# A minibinder against a YdhG-like protein

The target was a YdhG-like domain-containing protein from an Actinomycetes bacterium.

Target sequence: MAAKEIDVYLESVPEPQRSTLQEVRRRILSLLPVCEQCISYGMPAFKVEGTVIAGFAAAKTFNSYYPHSGSILDRLKTDLMGYECTRGALHFPMDQPLSKKLLKQLISAKLELALGDLALKSRIGPDELWRSYGLAGPARRALIGAGILTVGDLAQVSPQDLAQLQGIDPKALETLKKCSGTK

Starting binder sequence: HKKMSKKEKKEKKEQEKMEKLNEKRLKMLTPALVSFIQEIIILAKSGNEKKLEEAIEKAFLAIAMIKDILRN

In silico complex, binder last:
């Protein structure tokens, strides 16, 4: 659905930019496993809980990454040495994707601003944990929102309290009981 | 009929598609920027500094995108 819209966008982009931006996309998805892919203002964008975290587009002779907050590029100024930046755009070569390391810094900075400092840093790891148990997005968000970030945290919460959380359906509750009771 | 290779014709066609897409983006971004400026004016009178800063950032983002499209 929305991933198809980004596929269509990239079909209109010539090489080497098409392959370069597809690699940037792949790296972003590895860093944001629960994001929604979409088109925003005619270009690829990646949303988490309704907030655009990252976006990119092809320009005529370069690519742009849009962090969706001007302060992020200033905060990362040292790590961005060698790149051209404007107030709201990070320019990169037509054939050189932004590294996963740099993308992680950009995305983490935006998530920190959008979702709060400490809660954000704890959400990436716990989201991966809960996904590994097969929990759907609403259940994972419910656990993280309630501060249930580890299996140890889960062990401290009664099944009755878990059932009260918005987003924990009977299937999710069954899965969570297995995690705490059988392994 | 031998002015351009098959590869060169394909690349030119893809460039034209990208330029057409970017013209469409510019047409969407222009009224969006006007809207963000109007939002800034309203919020400046309200005293809600957090929402005002968010509106200003949206305007700067739109300007950055417009500049990228117009840069050759």
């Amino acid at each position: 659905m929305a991933a198809k819209e980004i596929d269509v966008y990239l079909e209109s982009v010539p090489e080497p930019q098409r392959s370069t931006l597809q690699e940037v996309r792949r790296r972003i998805l590895s860093l944001l496993p629960v994001c929604e892919q979409c088109i925003s203002y005619g270009m690829p964008a990646f949303k988490v809980e309704g907030t655009v975290i990252a976006g990119f587009a092809a320009a005529k002779t370069f690519n742009s990454y849009y962090p969706h907050s001007g302060s992020i590029l200033d905060r990362l100024k040292t790590d961005l040495m060698g790149y051209e930046c404007t107030r709201g755009a990070l320019h990169f070569p037509m054939d050189q994707p932004l590294s996963k390391k740099l993308l992680k810094q950009l995305i983490s900075a935006k998530l920190e601003l959008a979702l709060g400092d400490l809660a954000l840093k704890s959400r990436i790891g716990p989201d991966e944990l809960w996904r590994s148990y097969g929990l759907a997005g609403p259940a994972r968000r419910a656990l993280i929102g309630a501060g249930i970030l580890t299996v140890g945290d889960l062990a401290q919460v009664s099944p009755q309290d878990l059932a009260q959380l918005q987003g924990i359906d009977p299937k999710a509750l069954e899965t969570l009981k297995k995690c705490s009771g059988t392994k | 009929h031998k002015k351009m290779s098959k590869k060169e014709k394909k690349e030119k066609k893809e460039q034209e598609k990208m330029e057409k897409l970017n013209e469409k983006r510019l047409k969407m971004l222009t009224p969006a920027l006007v809207s963000f400026i109007q939002e800034i004016i309203i919020l400046a009178k309200s005293g809600n500094e957090k929402k005002l800063e968010e509106a200003i950032e949206k305007a700067f983002l739109a300007i950055a995108m417009i500049k990228d499209i117009l840069r050759n």

All structures and outcomes described here are a model's predictions, plausible but unconfirmed by measurement.

## The first helix and the target's Y41 loop

Trial 1 introduced E11N/L21H/F36H into the binder's first helix, and predicted binding was stronger. H21 kept the leucine's contact with target Y9 and added a hydrogen bond to the backbone of target G42. H36 formed a hydrogen bond with target Y41, against which the phenylalanine had simply rested. N11 grazed target P14, whereas E11 had lacked a steady partner, and binder L61 also gained contact with Y41. Histidine combines a flat ring with polar nitrogens, which may suit this loop, although no mutation was tested alone. The variant became the running best.

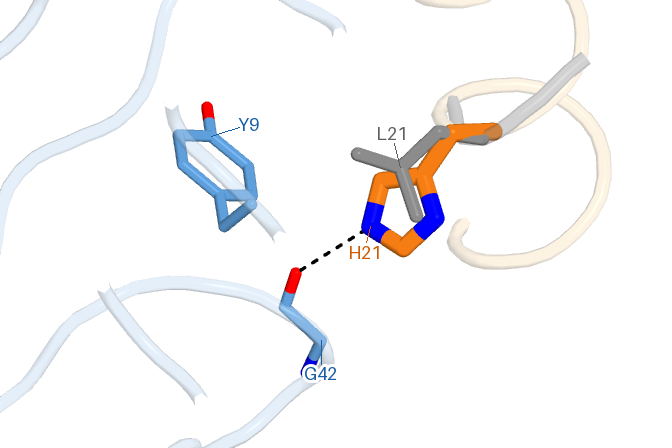
L21H beside target Y9 and G42, with the old side chain in gray, the new one in orange and target residues in blue. Dashes in these pictures mark polar contacts in a single prediction; only those that persist from model to model count as bonds in the text.

In trial 2, N22H/L29P/R71T ranked far lower than the running best. Binder N22 had hydrogen-bonded to the backbone of target A58, and L29 had leaned on target Y41. R71, in the binder's terminal loop, had covered target F62 and formed a salt bridge with target E84. The variant could not be placed reliably, so its contacts were unknown. Proline may have distorted the first helix, and threonine lacks arginine's reach and charge.

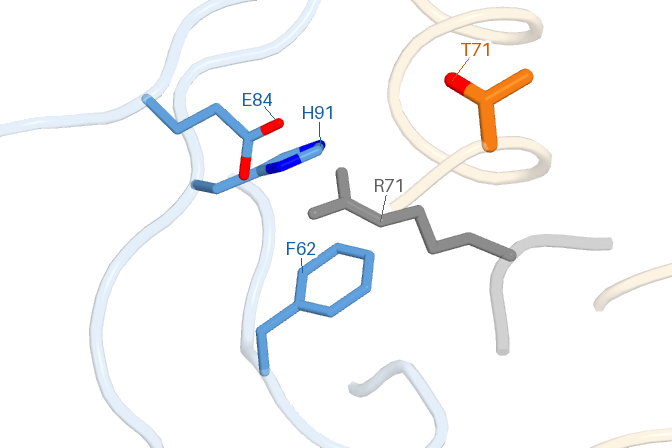
R71T with target F62, E84 and H91, the variant superimposed on the earlier design's pose.

Trial 3, A32Y/I41A in the first helix, underperformed in silico. Y32 lay against target Y41, which the alanine had only brushed, while binder position 41 had no steady target contact with either side chain. The contacts did not explain the decline, though losing the isoleucine might have weakened the binder's own fold.

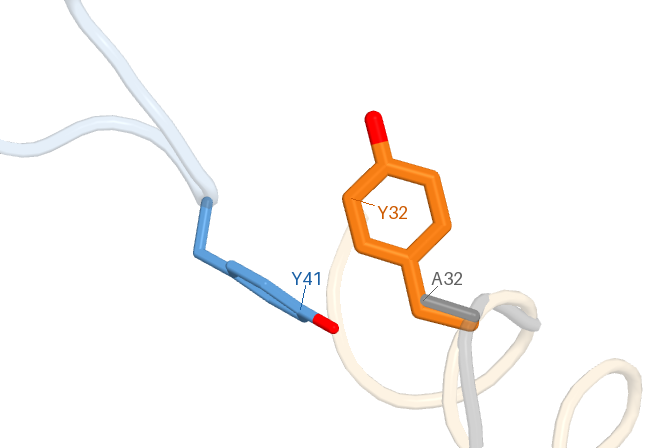
A32Y next to target Y41.

## The second helix and the surface around target Y66 and R87

Trial 4 placed E49K/E57D/F60I in the second helix and was predicted to be neutral. Position 49 stayed out of the interface. The shorter D57 kept a hydrogen bond to the backbone of target G70 and touched target S69, but lost the salt bridge to target R87. I60 retained the phenylalanine's contact with R87 and also reached G70. Gains and losses may have balanced, and the mutations were not kept.

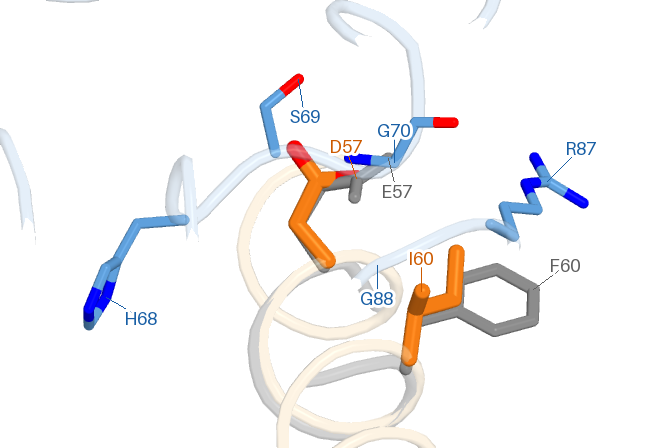
E57D and F60I among target H68, S69, G70, R87 and G88.

With E57K/N72G in trial 5, computed binding went down sharply. K57 lost the glutamate's links to target G70 and R87, and binder Q15 lost contact with target P14. At the binder's end, G72 made backbone hydrogen bonds with target K60 and T61, where the asparagine had only skimmed K60. A positive charge facing R87 was a plausible cause of the drop, though the rearranged terminus could also have contributed.

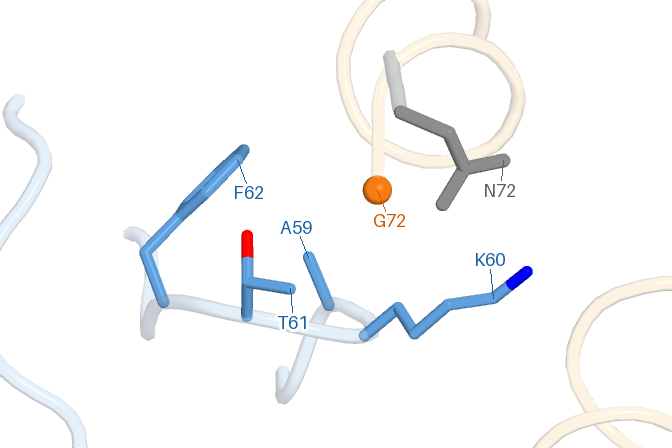
N72G beside target A59, K60, T61 and F62.

Trial 6, L29R/A64E, was predicted to be strongly deleterious. In the running best, binder L29 met target Y41 and binder A64 sat against target G88. Both mutations put long, charged side chains at nonpolar contacts, where shedding water would probably be costly. No dependable model of the complex emerged to check that reading.

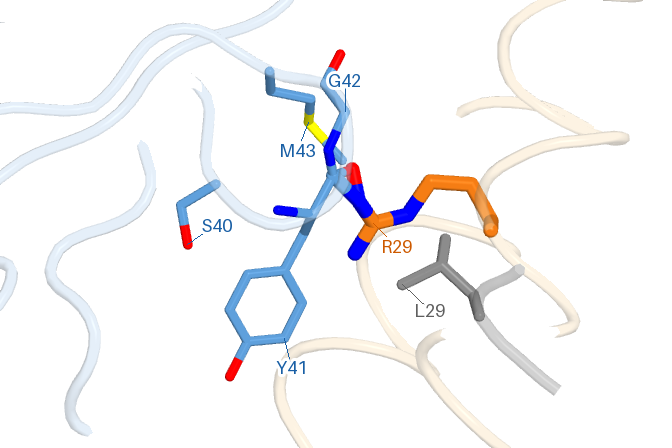
L29R near target S40, Y41, G42 and M43.

E19Q/M65L, in trial 7, left predicted binding essentially unchanged. Position 19 in the first helix made only glancing contact with target K60, charged or not. In the second helix, L65 met target Y41, M43 and Y66 just as the methionine had, suggesting that either aliphatic side chain could serve this hydrophobic patch. The trial 1 design remained the running best.

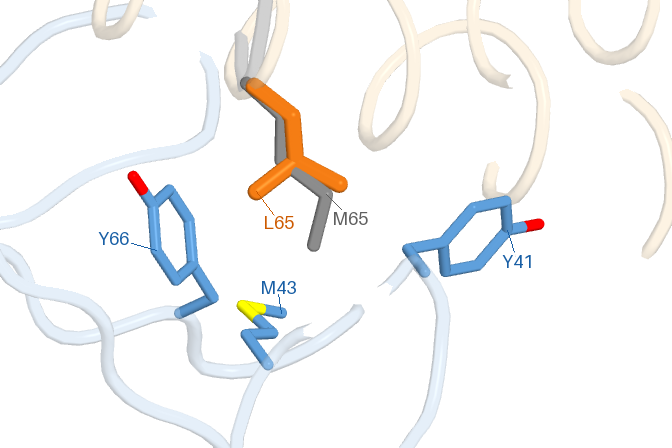
M65L against target Y41, M43 and Y66.

Trial 8 combined M18H/F60Q/M65Y and underperformed by a wide margin in silico. Binder M18 had rested on target P14 and A58, F60 on target R87, and M65 on the hydrophobic patch. The variant's position on the target was too uncertain to assign new contacts. All three replacements added polar groups at packing sites, and tyrosine also added rigid bulk, so any of them might have spoiled the fit.

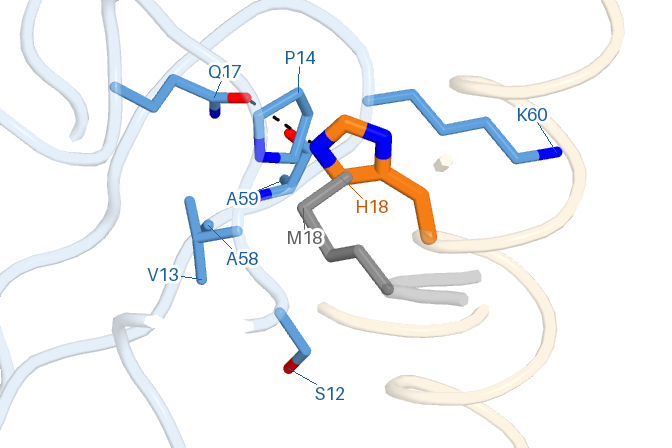
M18H with the surrounding target residues, including S12, P14 and A58.

## The target's P14 loop and its aromatic surface

In trial 9, E14S/A64T ranked about level with the running best and was not carried forward. S14, in the first helix, stayed against target P14 and replaced the salt bridge to target R18 with a hydrogen bond. T64 extended the alanine's contact with target G88 to target Y66 and A89. Binder N11 also settled against target P14 and E15, hydrogen-bonding to the E15 backbone. A broader set of contacts thus did not guarantee a better prediction.

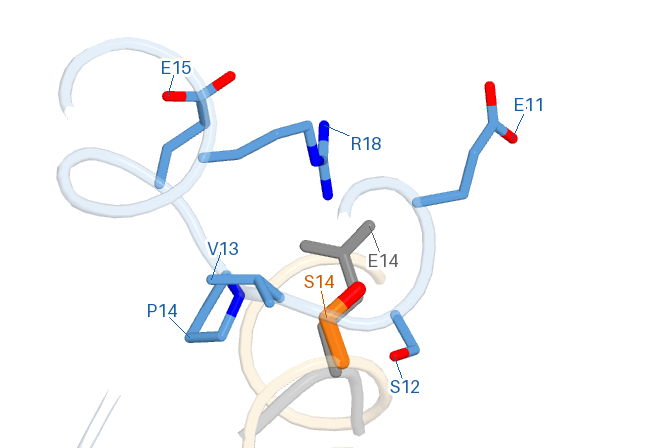
E14S beside target P14, E15, R18 and their neighbors.

Predicted binding was much weaker with M28R/R71V in trial 10. M28, in the first helix, had lain against target Y41, and R71 had engaged target F62 and E84. Neither replacement held a steady target contact. As in trial 2, removing R71 accompanied a large decline, but each time a residue facing Y41 changed too, so the arginine's share remained uncertain.

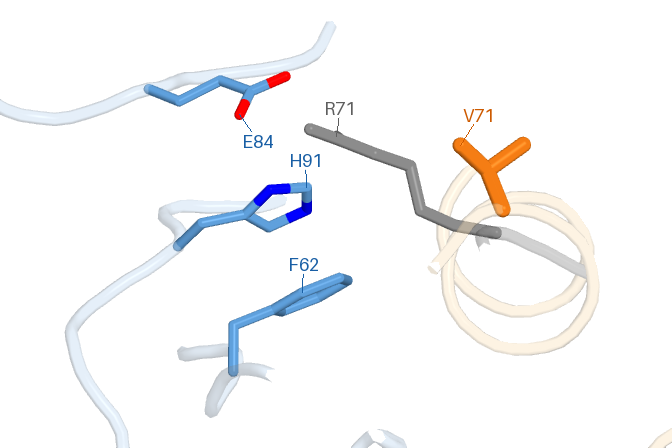
R71V with target F62, E84 and H91.

Trial 11, E14A/A62V, outperformed the running best in silico. A14 stayed on target P14 while giving up the salt bridge to target R18. In the second helix, V62 reached target Y41, where the alanine had made no steady contact. Binder N11 gained the same contacts with target P14 and E15 as in trial 9. Because that trial had been neutral, the extra nonpolar surface against Y41 was an attractive explanation, though A62V was never isolated. Both mutations joined the running best.

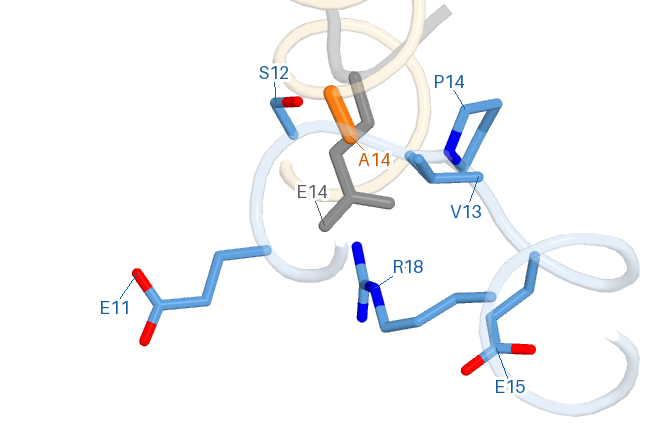
E14A beside target P14, E15, R18 and their neighbors.

Computed binding went down steeply in trial 12 with Q15W/M28L/M65F. The large W15 spread from target P14 onto target A58, A59 and K60. Nearby, binder M18 lost its contact with P14 and its backbone hydrogen bond to target S12, lying instead against target Y9, S12 and V13, and binder N11 no longer rested on target E15. L28 lost touch with target Y41, while F65 kept the methionine's partners. Tryptophan may have displaced the first helix, but the loss at position 28 or crowding at position 65 could also have mattered.

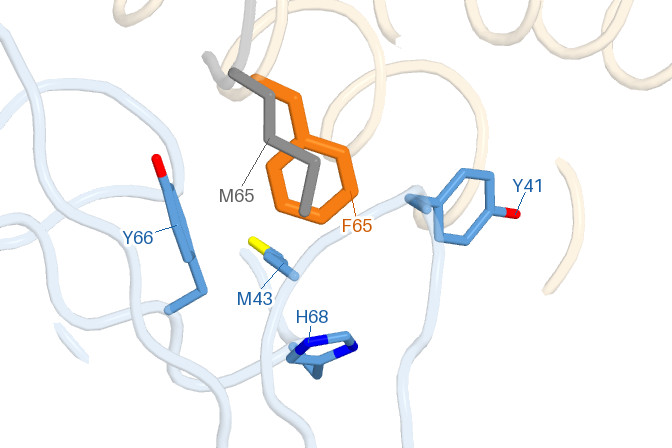
M65F among target Y41, M43, Y66 and H68.

## The flanks at target S12 and G70

Trial 13, M18L/E57D, was predicted to be neutral and was not retained. L18 preserved the contacts with target P14 and A58 and the backbone hydrogen bond to target S12. D57 touched target S69 but lost the bonds to target G70 and R87. Those bonds therefore seemed dispensable, which suggested that their loss alone did not explain trial 5.

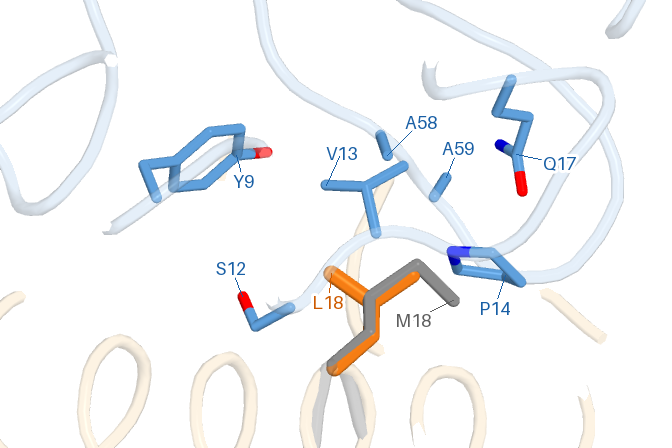
M18L with nearby target residues, including S12, P14 and A58.

In trial 14, Q15R/E57D/L61T ranked neither higher nor lower. R15 lay on target P14 as the glutamine had, and D57 again traded its bonds for contact with target S69. The smaller T61 kept target H68 but no longer reached target Y41 or Y66. New packing of binder R25 against target M43, and of binder D68 against Y66, may have compensated. The running best stayed as it was.

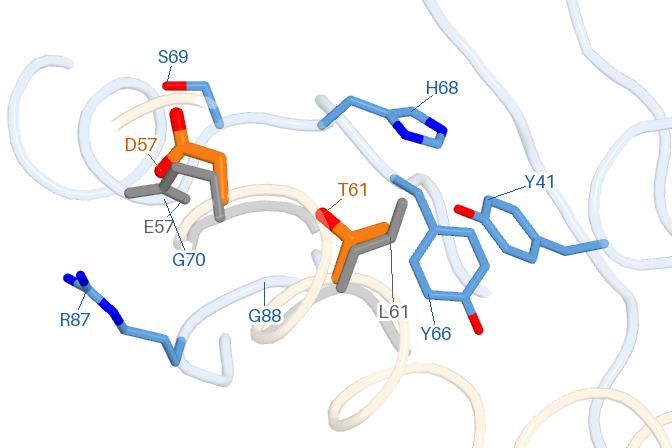
L61T and E57D with target residues including Y41, Y66, H68, S69 and R87.

K17G/M18L/K67E, in trial 15, left computed binding about the same and was not kept. G17 gave up most of the lysine's contact with target S12, and L18 again reproduced the methionine's interactions. E67, in the second helix, just brushed target T86, whereas K67 had had no steady partner. Neither lysine appeared essential.

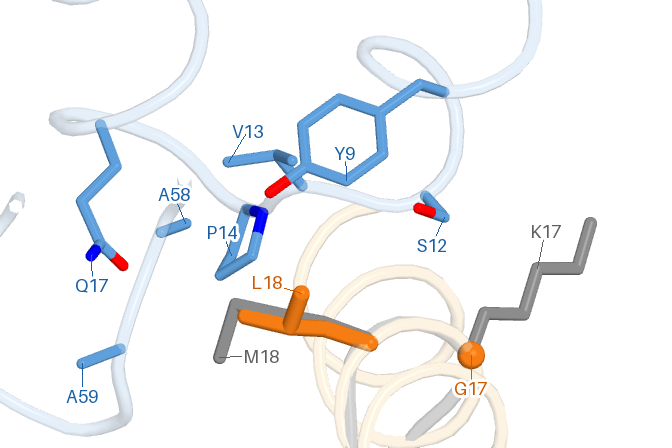
M18L and K17G near target Y9, S12, P14 and A58.

## The whole interface

The best design overall came from trial 11. It carried E11N/E14A/L21H/F36H/A62V and ranked far higher than the starting binder, with a confidently predicted interface.

Final binder sequence: HKKMSKKEKKNKKAQEKMEKHNEKRLKMLTPALVSHIQEIIILAKSGNEKKLEEAIEKAFLVIAMIKDILRN

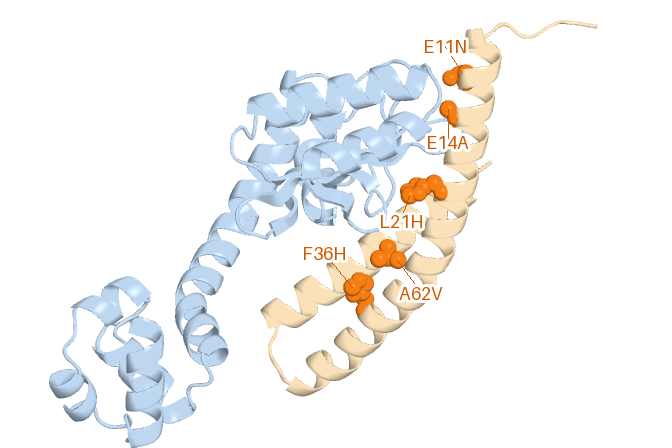
The final complex, with the target in pale blue, the binder in pale orange and side chains that differ from the start as orange spheres.

The predictions favored a binder that surrounded target Y41 with aliphatic side chains: M28 and L29 from the first helix, and L61, V62 and M65 from the second. Histidines at binder positions 21 and 36 added hydrogen bonds to the same loop. At target P14, the favored set was N11, A14, Q15 and M18, with no apparent need for a salt bridge to target R18. Leucine was tolerated at binder positions 18 and 65, isoleucine at 60, and threonine at 61 and 64.

The favored polar contacts included an acidic residue at binder position 57, near target G70 and R87, and R71 against target F62 and E84. Binder D68 hydrogen-bonded to target S64, Y66 and H91, although no trial tested its importance.

The changes to avoid were all inferred from combined mutations. They included charged residues at binder positions 28, 29 and 64, proline at 29, lysine at 57, the loss of M28 or R71, and aromatic rings at 15, 18, 32 and 65. Overall, the predictions favored moderately sized nonpolar side chains bordered by well-placed hydrogen bonds.